The target is a putative ABC transport system ATP-binding protein from Saccharopolyspora.

Target sequence: MSGGIPVSGGAVVSRVTKRFGRPGRETTALDSVDLRIAPGRFTTVIGAANSGKSVLMRCLAGLERPTSGAVFVEGTDLASLGELDLTEFRRERIGMLFQQSNLLPELTALDNVLLPFDIAGTRPDPALLEQVLDVLAVRDLLEQRPTRMSPSERHRIALARILAQQPDIVLADEPMKSLDAVTARHLLRILRRCCTEFGRTVVLFSADSTSAAYSDRIVSLKSGRVTNDQERPADCPCCPDGGVPEIA

Starting nanobody, numbered sequentially: QVQLQESGGGLVQAGGSLRLSCAASGGTFNSPIMGWFRQAPGKEREFVAASFWNLGSTYYADSVRGRFTISRDNAKNTVYLEMNSLKPEDTAVYYCAAYRPGGDYFFLEEEYGFWGQGTQVTVSS

Predicted complex (target, then binder):
Amino acid sequence: MSGGIPVSGGAVVSRVTKRFGRPGRETTALDSVDLRIAPGRFTTVIGAANSGKSVLMRCLAGLERPTSGAVFVEGTDLASLGELDLTEFRRERIGMLFQQSNLLPELTALDNVLLPFDIAGTRPDPALLEQVLDVLAVRDLLEQRPTRMSPSERHRIALARILAQQPDIVLADEPMKSLDAVTARHLLRILRRCCTEFGRTVVLFSADSTSAAYSDRIVSLKSGRVTNDQERPADCPCCPDGGVPEIA
Amino acid sequence: QVQLQESGGGLVQAGGSLRLSCAASGGTFNSPIMGWFRQAPGKEREFVAASFWNLGSTYYADSVRGRFTISRDNAKNTVYLEMNSLKPEDTAVYYCAAYRPGGDYFFLEEEYGFWGQGTQVTVSS
Repeated sequence: MSGGIPVSGGAVVSRVTKRFGRPGRETTALDSVDLRIAPGRFTTVIGAANSGKSVLMRCLAGLERPTSGAVFVEGTDLASLGELDLTEFRRERIGMLFQQSNLLPELTALDNVLLPFDIAGTRPDPALLEQVLDVLAVRDLLEQRPTRMSPSERHRIALARILAQQPDIVLADEPMKSLDAVTARHLLRILRRCCTEFGRTVVLFSADSTSAAYSDRIVSLKSGRVTNDQERPADCPCCPDGGVPEIA
Repeated sequence: QVQLQESGGGLVQAGGSLRLSCAASGGTFNSPIMGWFRQAPGKEREFVAASFWNLGSTYYADSVRGRFTISRDNAKNTVYLEMNSLKPEDTAVYYCAAYRPGGDYFFLEEEYGFWGQGTQVTVSS
């Protein structure tokens, strides 16, 4: 096709089952999960410990091979990729934000943002990098080392590192865990801006249902199964401006 | 074909020290990141340390920071892990690994393409 029809982004989890352990002693972490993640939207997957949410995130990132079923990210069946291609796919298409920022303490904040490019022998899009630094409000931090930064600042630098790579989807695993409520709300608003300002697909995995106030869609996961999947109401009672909590 | 061989493991008393070596053979070795992982009995393999040869930087898991030191001798195609102030919870098989080209997440074992066979470290109380 000469120009191609724009391919819809996002992700599809199709009847994914994941079992661990030896035959006869297997534990089922995911049990025939069906889930469609809309491109450019913020989806929260709510689940307690042992709900399977971390395993689901790992399947979406290609870090865990399903026992059965399929995972598609941006139209690509992850099972069709060998290990080298899958590693490169993650680098190019999938951003992962973890509870810890995983910044190198010996590097400045800017050097941390540029680290993936240095490893790959490439350069970031300079216009995008400028936009990322502005939106995340990290320009004053660029010469500092992580030990001199707050947890919120470290997460913003980690997110800058991710966004500079132009991922299609950002997967966030409990990034607010152990943060105070004010800091957690700030991070959630920043994740929302990944969708609204950068057009990225965001999937947040969290045990805390209050985080759902920032997402477009809420998916509940329990004992490895999707138990609820609904759009978030347009007007949140705690959010006078239509779903974005006020900051002081 | 590049092969990695760990050595230097053994039995040591708590508070003691060991130095592990990981020698590459079978060709030119030019991975930008070399890492150490460990697996305690009944547990999943976990990240220990990484050395970024072209950046001169290192990164350590919280559990070993300040006690372990990773270093690399590119002329000998060898990576070292100096382990000090050893604790019984450091008991594990230690694996050396070379980072896969194009990878981005140095703390994830899935991003490493070449692995040694492991060397046992046992720390007695």

All structures and binding outcomes here are computed predictions, with no measurements behind them.

Round 1. Is predicted binding preserved in the D104V+E111Y variant?

Prediction: Preserved and improved, making this the running best. In CDR3, D104 touched target P116 and hydrogen-bonded to Q165; valine instead nestles against target L115, P116, I119 and R161. Y111 trades a salt bridge to target R90 for packing against R90 and M96. Valine plausibly suits its largely nonpolar surroundings, though neither substitution is tested alone.

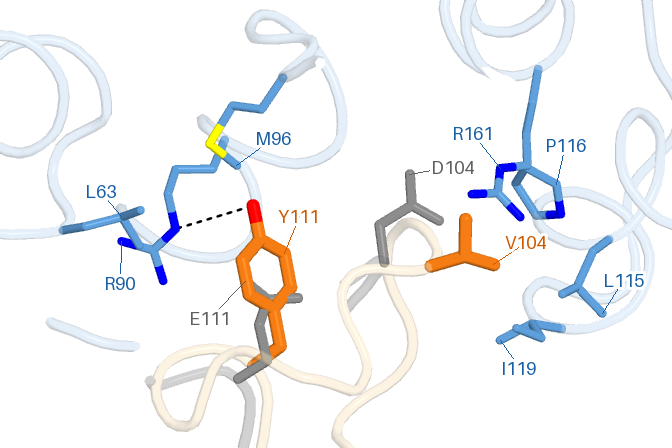
D104V+E111Y near target R90, M96, L115, P116 and I119, with old side chains gray, new ones orange and target residues blue. Throughout, dashed lines are the polar contacts of just the one model drawn; the text follows the consensus of the predictions, so the two can differ.

Round 2. Does G103N give better predicted affinity than the running best?

Prediction: No, poorer. This CDR3 glycine only grazed the target, whereas asparagine meets target R91 and hydrogen-bonds to Q165. The added contacts don't explain the loss; perhaps the loop needs glycine's flexibility.

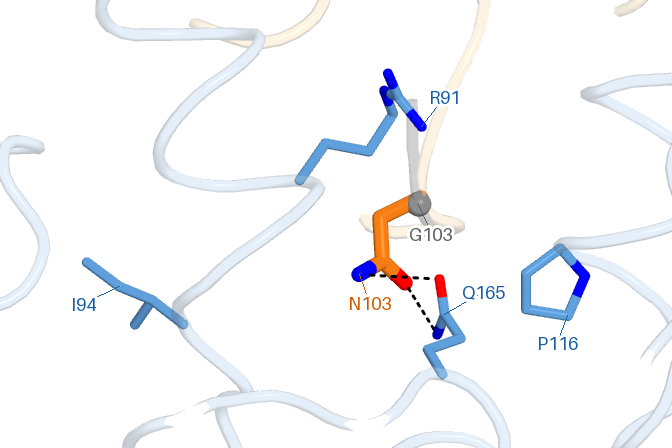
G103N with target R91, I94, P116 and Q165.

Round 3. Would I33L+L55I+F107S make a stronger or weaker binder in the model?

Prediction: Much weaker, with no reliable placement on the target. Previously, I33 in CDR1 touched target I119, L55 in CDR2 skimmed target L115, and F107 in CDR3 lay against target F98 and N102. Replacing that ring with a small polar serine is the most drastic change, but the cause is unresolved.

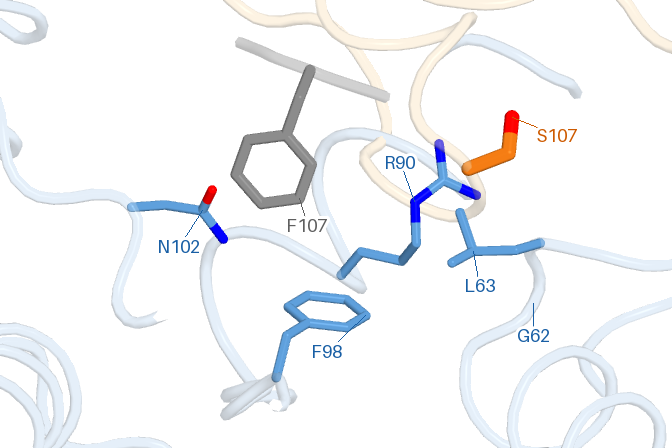
F107S laid onto the earlier design's pose, near target L63, F98 and N102.

Round 4. Does modelled binding hold up with W53L+S57A+Y111E?

Prediction: It holds and improves, and all three substitutions carry forward. In CDR2, position 53 has no lasting target contact either way, while A57 settles against target L107, which serine only brushed. Glutamate at 111 restores the salt bridge to target R90, and binder T58 gains a hydrogen bond to target E106. Credit cannot be divided among the three.

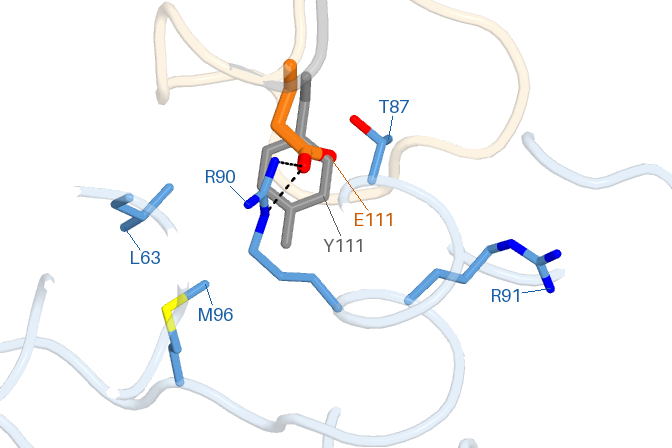
Y111E with target T87, R90, R91 and M96.

Round 5. Does T58K+L108F+E110V raise predicted affinity above the running best?

Prediction: No, it lowers it. In CDR2, K58 loses threonine's hydrogen bond to target E106. In CDR3, F108 keeps leucine's contact with target L63 and adds F98, but V110 gives up the salt bridge to target R58. The lost polar interactions may outweigh the extra packing.

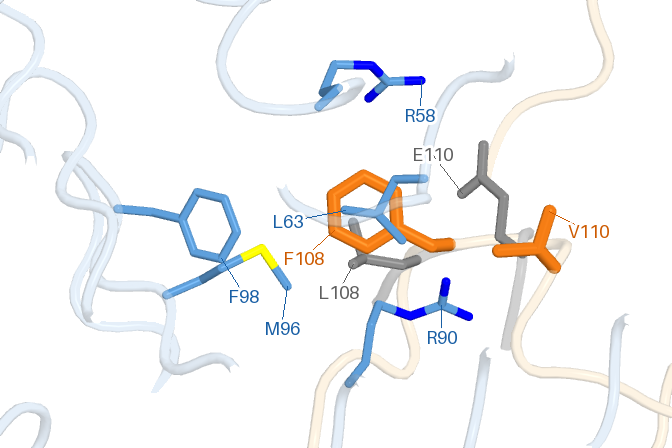
L108F+E110V with target R58, L63, M96 and F98.

Round 6. With E111K, would you expect a stronger or weaker binder?

Prediction: Far weaker. Glutamate paired with target R90; lysine puts a positive charge beside that arginine. This substitution comes alone, and turning attraction into repulsion is the likely cause.

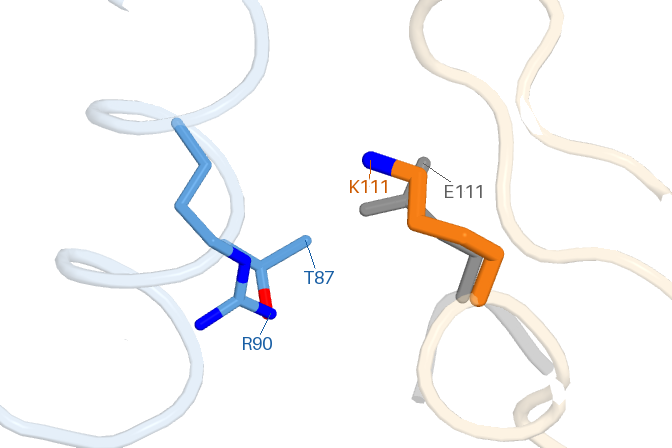
E111K with target T87 and R90.

Round 7. Is computed binding preserved in the F107M variant?

Prediction: Yes, essentially preserved, and the running best stands. Methionine keeps the contact with target N102 but loses F98, while the backbone at binder R100 and P101 gains hydrogen bonds to target R91. A sizeable nonpolar side chain seems sufficient here, even without a ring.

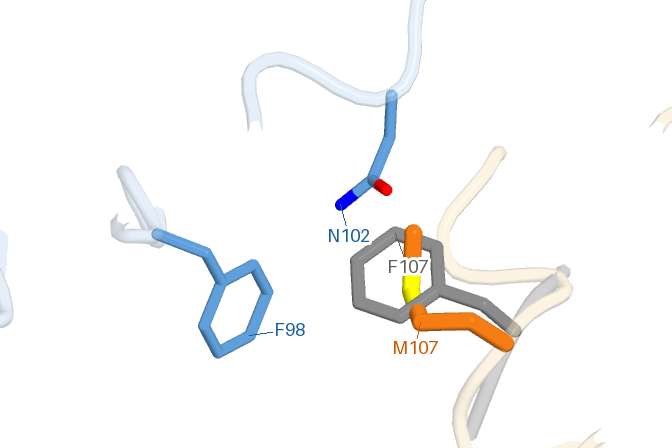
F107M with target F98 and N102.

Round 8. Does A57P+E110D offer better predicted affinity than the running best?

Prediction: No, poorer. Proline extends position 57's contacts from target L107 to L104 and E106. D110 keeps the negative charge and still touches target L63, but the salt bridge to R58 disappears. Aspartate is probably too short, although proline could also strain CDR2.

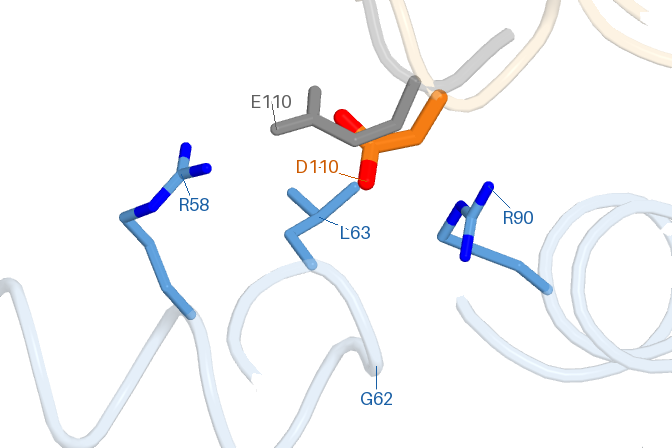
E110D with target R58, L63 and R90.

Round 9. Would F106Y strengthen or weaken predicted binding?

Prediction: Weaken it. The CDR3 ring still lies against target L104, and its new hydroxyl hydrogen-bonds to the backbone of target N102. That bond may not repay the cost of stripping water from a polar group beside a leucine.

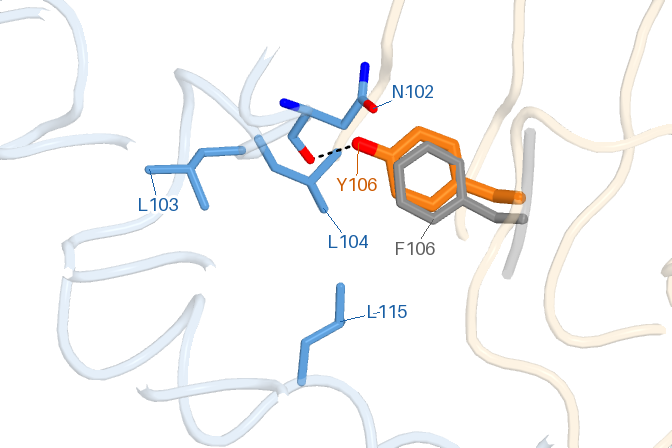
F106Y with target N102, L103, L104 and L115.

Round 10. Is modelled binding retained with F52W+Y99F?

Prediction: Yes, at about the same level, so neither is adopted. In CDR2, tryptophan covers target L104 and L115 just as phenylalanine did. In CDR3, F99 loses tyrosine's faint contact with target I119. The larger ring at 52 appears to fit without finding new partners.

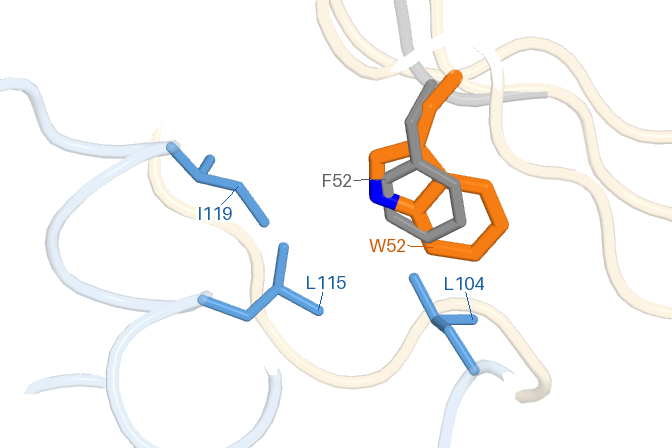
F52W with target L104, L115 and I119.

Round 11. Does Y59I+Y105N improve on the predicted affinity of the running best?

Prediction: No, it is far poorer. Y59 in CDR2 hydrogen-bonded to target N102 and spanned N102, L103 and L104; isoleucine keeps only L104. Y105 in CDR3 rested on target M96 and hydrogen-bonded to the backbone of I94 and M96; asparagine scarcely reaches the surface. Each tyrosine combined packing with hydrogen bonding, so either loss could matter.

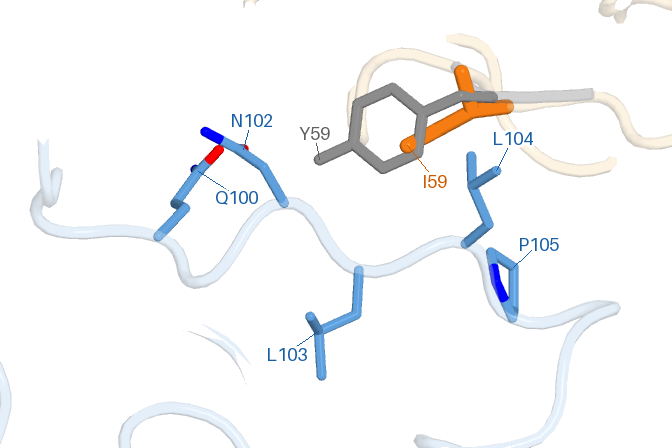
Y59I with target N102, L103, L104 and P105.

Round 12. If F52R+P101N+Y105N were made, would you expect stronger or weaker binding?

Prediction: Much weaker, and the model finds no trustworthy binding arrangement. Arginine introduces charge where F52 met target L104 and L115. N101 replaces a rigid CDR3 proline that only skimmed target T87, and N105 again removes the tyrosine that gripped the target strand. Any of these could contribute.

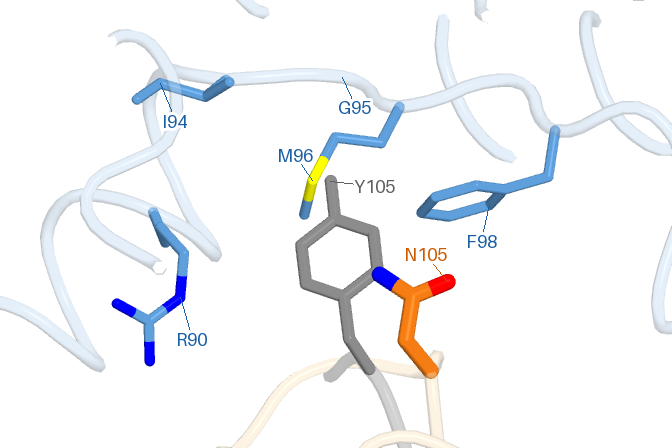
Y105N with target I94, G95, M96 and F98.

Round 13. Is predicted binding preserved in the Y99L variant?

Prediction: Preserved and improved, giving a new running best. Tyrosine just brushed target I119, and leucine makes no persistent contact. Binder R100 now sits near the like-charged target R90. The contacts don't account for the gain, which might come from how CDR3 is supported.

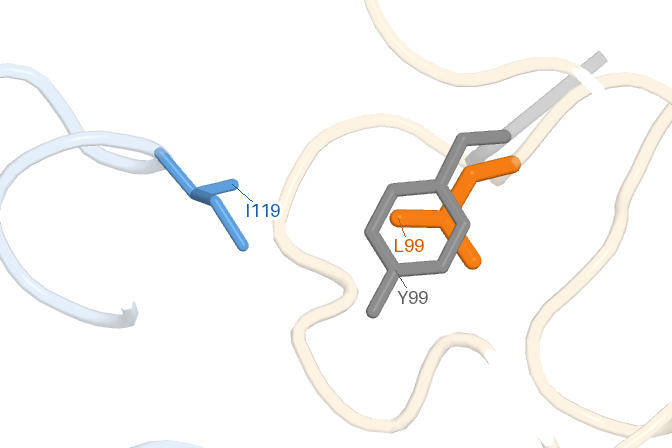
Y99L with target I119.

Round 14. Does G103H+E110L give better computed affinity than the running best?

Prediction: No, far poorer. Histidine presses against target T87 and R91 where glycine made only glancing contact. L110 keeps target L63 but cannot form the salt bridge to R58, and binder R100 loses target E83 and L84. Both substitutions echo earlier setbacks: a side chain at 103 and no glutamate at 110.

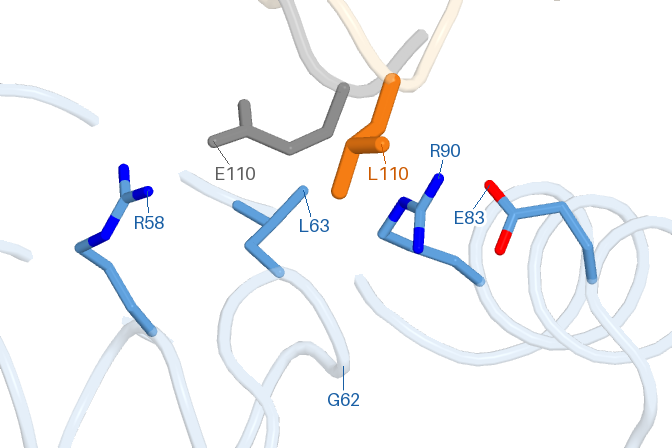
E110L with target R58, L63 and R90.

Round 15. Would you expect L55M+Y59S+E111N to bind more strongly or more weakly?

Prediction: Far more weakly. M55 turns light contacts with target L107 and L115 into firmer packing. S59, however, loses tyrosine's hold on target N102 to L104, and N111 reduces the R90 salt bridge to a hydrogen bond. Binder Y105 also loses contacts with target R90 and I94. Together these losses probably swamp methionine's contribution.

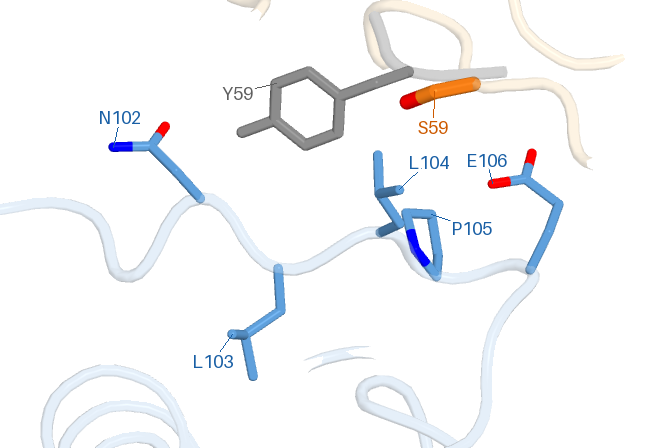
Y59S with target N102, L103, L104 and E106.

Round 16. Does modelled binding survive F29S?

Prediction: Yes, essentially unchanged, and the running best stays. Neither side chain at this CDR1 position stays in touch with the target, which likely explains why such a large chemical change is tolerated.

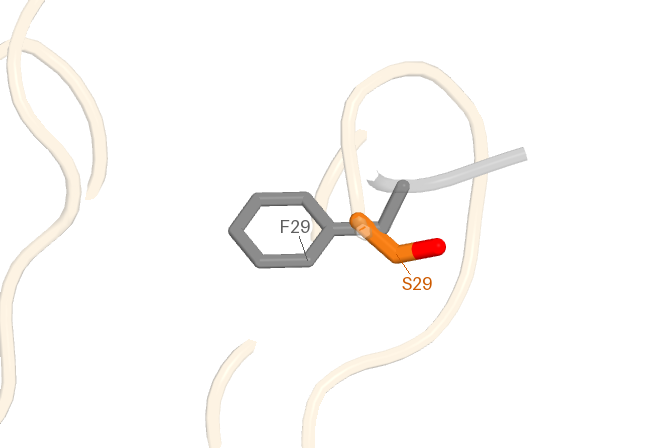
F29S, with no target residue close enough to draw.

Round 17. Does R100K+G102L+F106Y give better predicted affinity than the running best?

Prediction: No, poorer. In CDR3, K100 gains a salt bridge to target E83 but loses arginine's hydrogen bond to T87. L102 touches target E88, giving up glycine's backbone hydrogen bond to target R91. Y106 again bonds to the target N102 backbone and loses contact with L115. F106Y was unfavorable alone, so the other two are hard to judge.

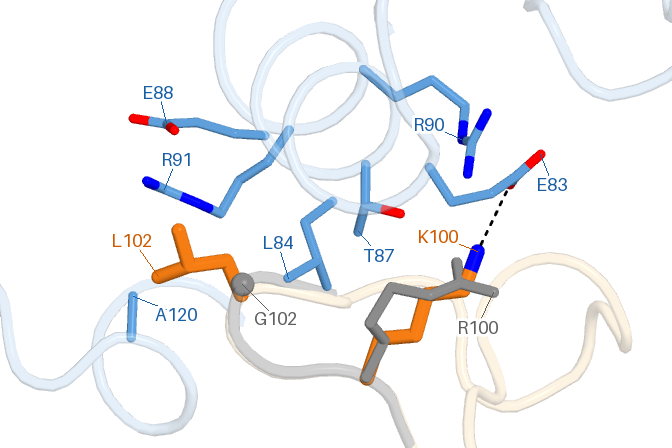
R100K+G102L with target E83, L84, T87, E88 and R91.

The best design overall comes from round 13 and carries W53L+S57A+Y99L+D104V. It is predicted to bind far better than the start, with a confidently modelled interface.

Final sequence: QVQLQESGGGLVQAGGSLRLSCAASGGTFNSPIMGWFRQAPGKEREFVAASFLNLGATYYADSVRGRFTISRDNAKNTVYLEMNSLKPEDTAVYYCAALRPGGVYFFLEEEYGFWGQGTQVTVSS

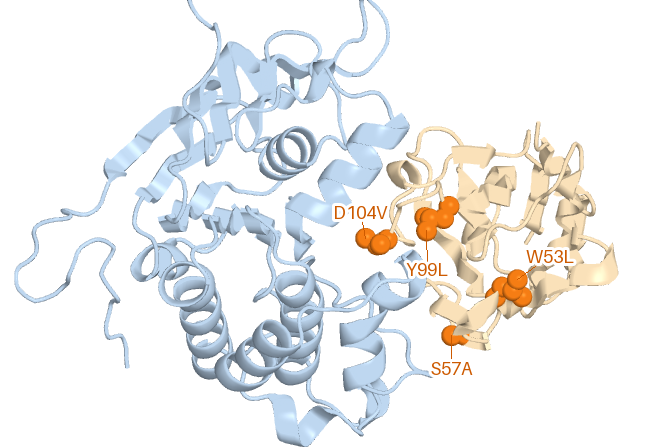
The final complex, with the target pale blue, the binder pale orange and side chains that differ from the start as orange spheres.

The predictions favor a binder that covers this target's nonpolar patches and offers negative charge to its arginines, mostly through CDR3. They favor glutamate at binder 110, long enough to reach target R58, and at 111, facing R90. Tyrosine at 111 appeared in one improved design, but lysine there is strongly disfavored.

Tyrosines at binder 59 and 105 supply both packing and hydrogen bonds, to target N102–L104 and I94–M96 respectively, although neither was replaced alone. Nonpolar side chains are favored around them: an aromatic at 52 and phenylalanine at 106 against target L104, valine at 104 by P116, and phenylalanine or methionine at 107 by N102. The best design also keeps I33 against target I119, L108 against L63, and hydrogen bonds from T58 to target E106 and from R100 to target T87. Leucine is preferred to tyrosine at 99, for reasons the contacts leave open.

The predictions argue against shortening or neutralizing E110, shrinking the two tyrosines, adding a hydroxyl at 106, or replacing G103 with a larger residue. An extra contact alone is no reason to expect tighter binding.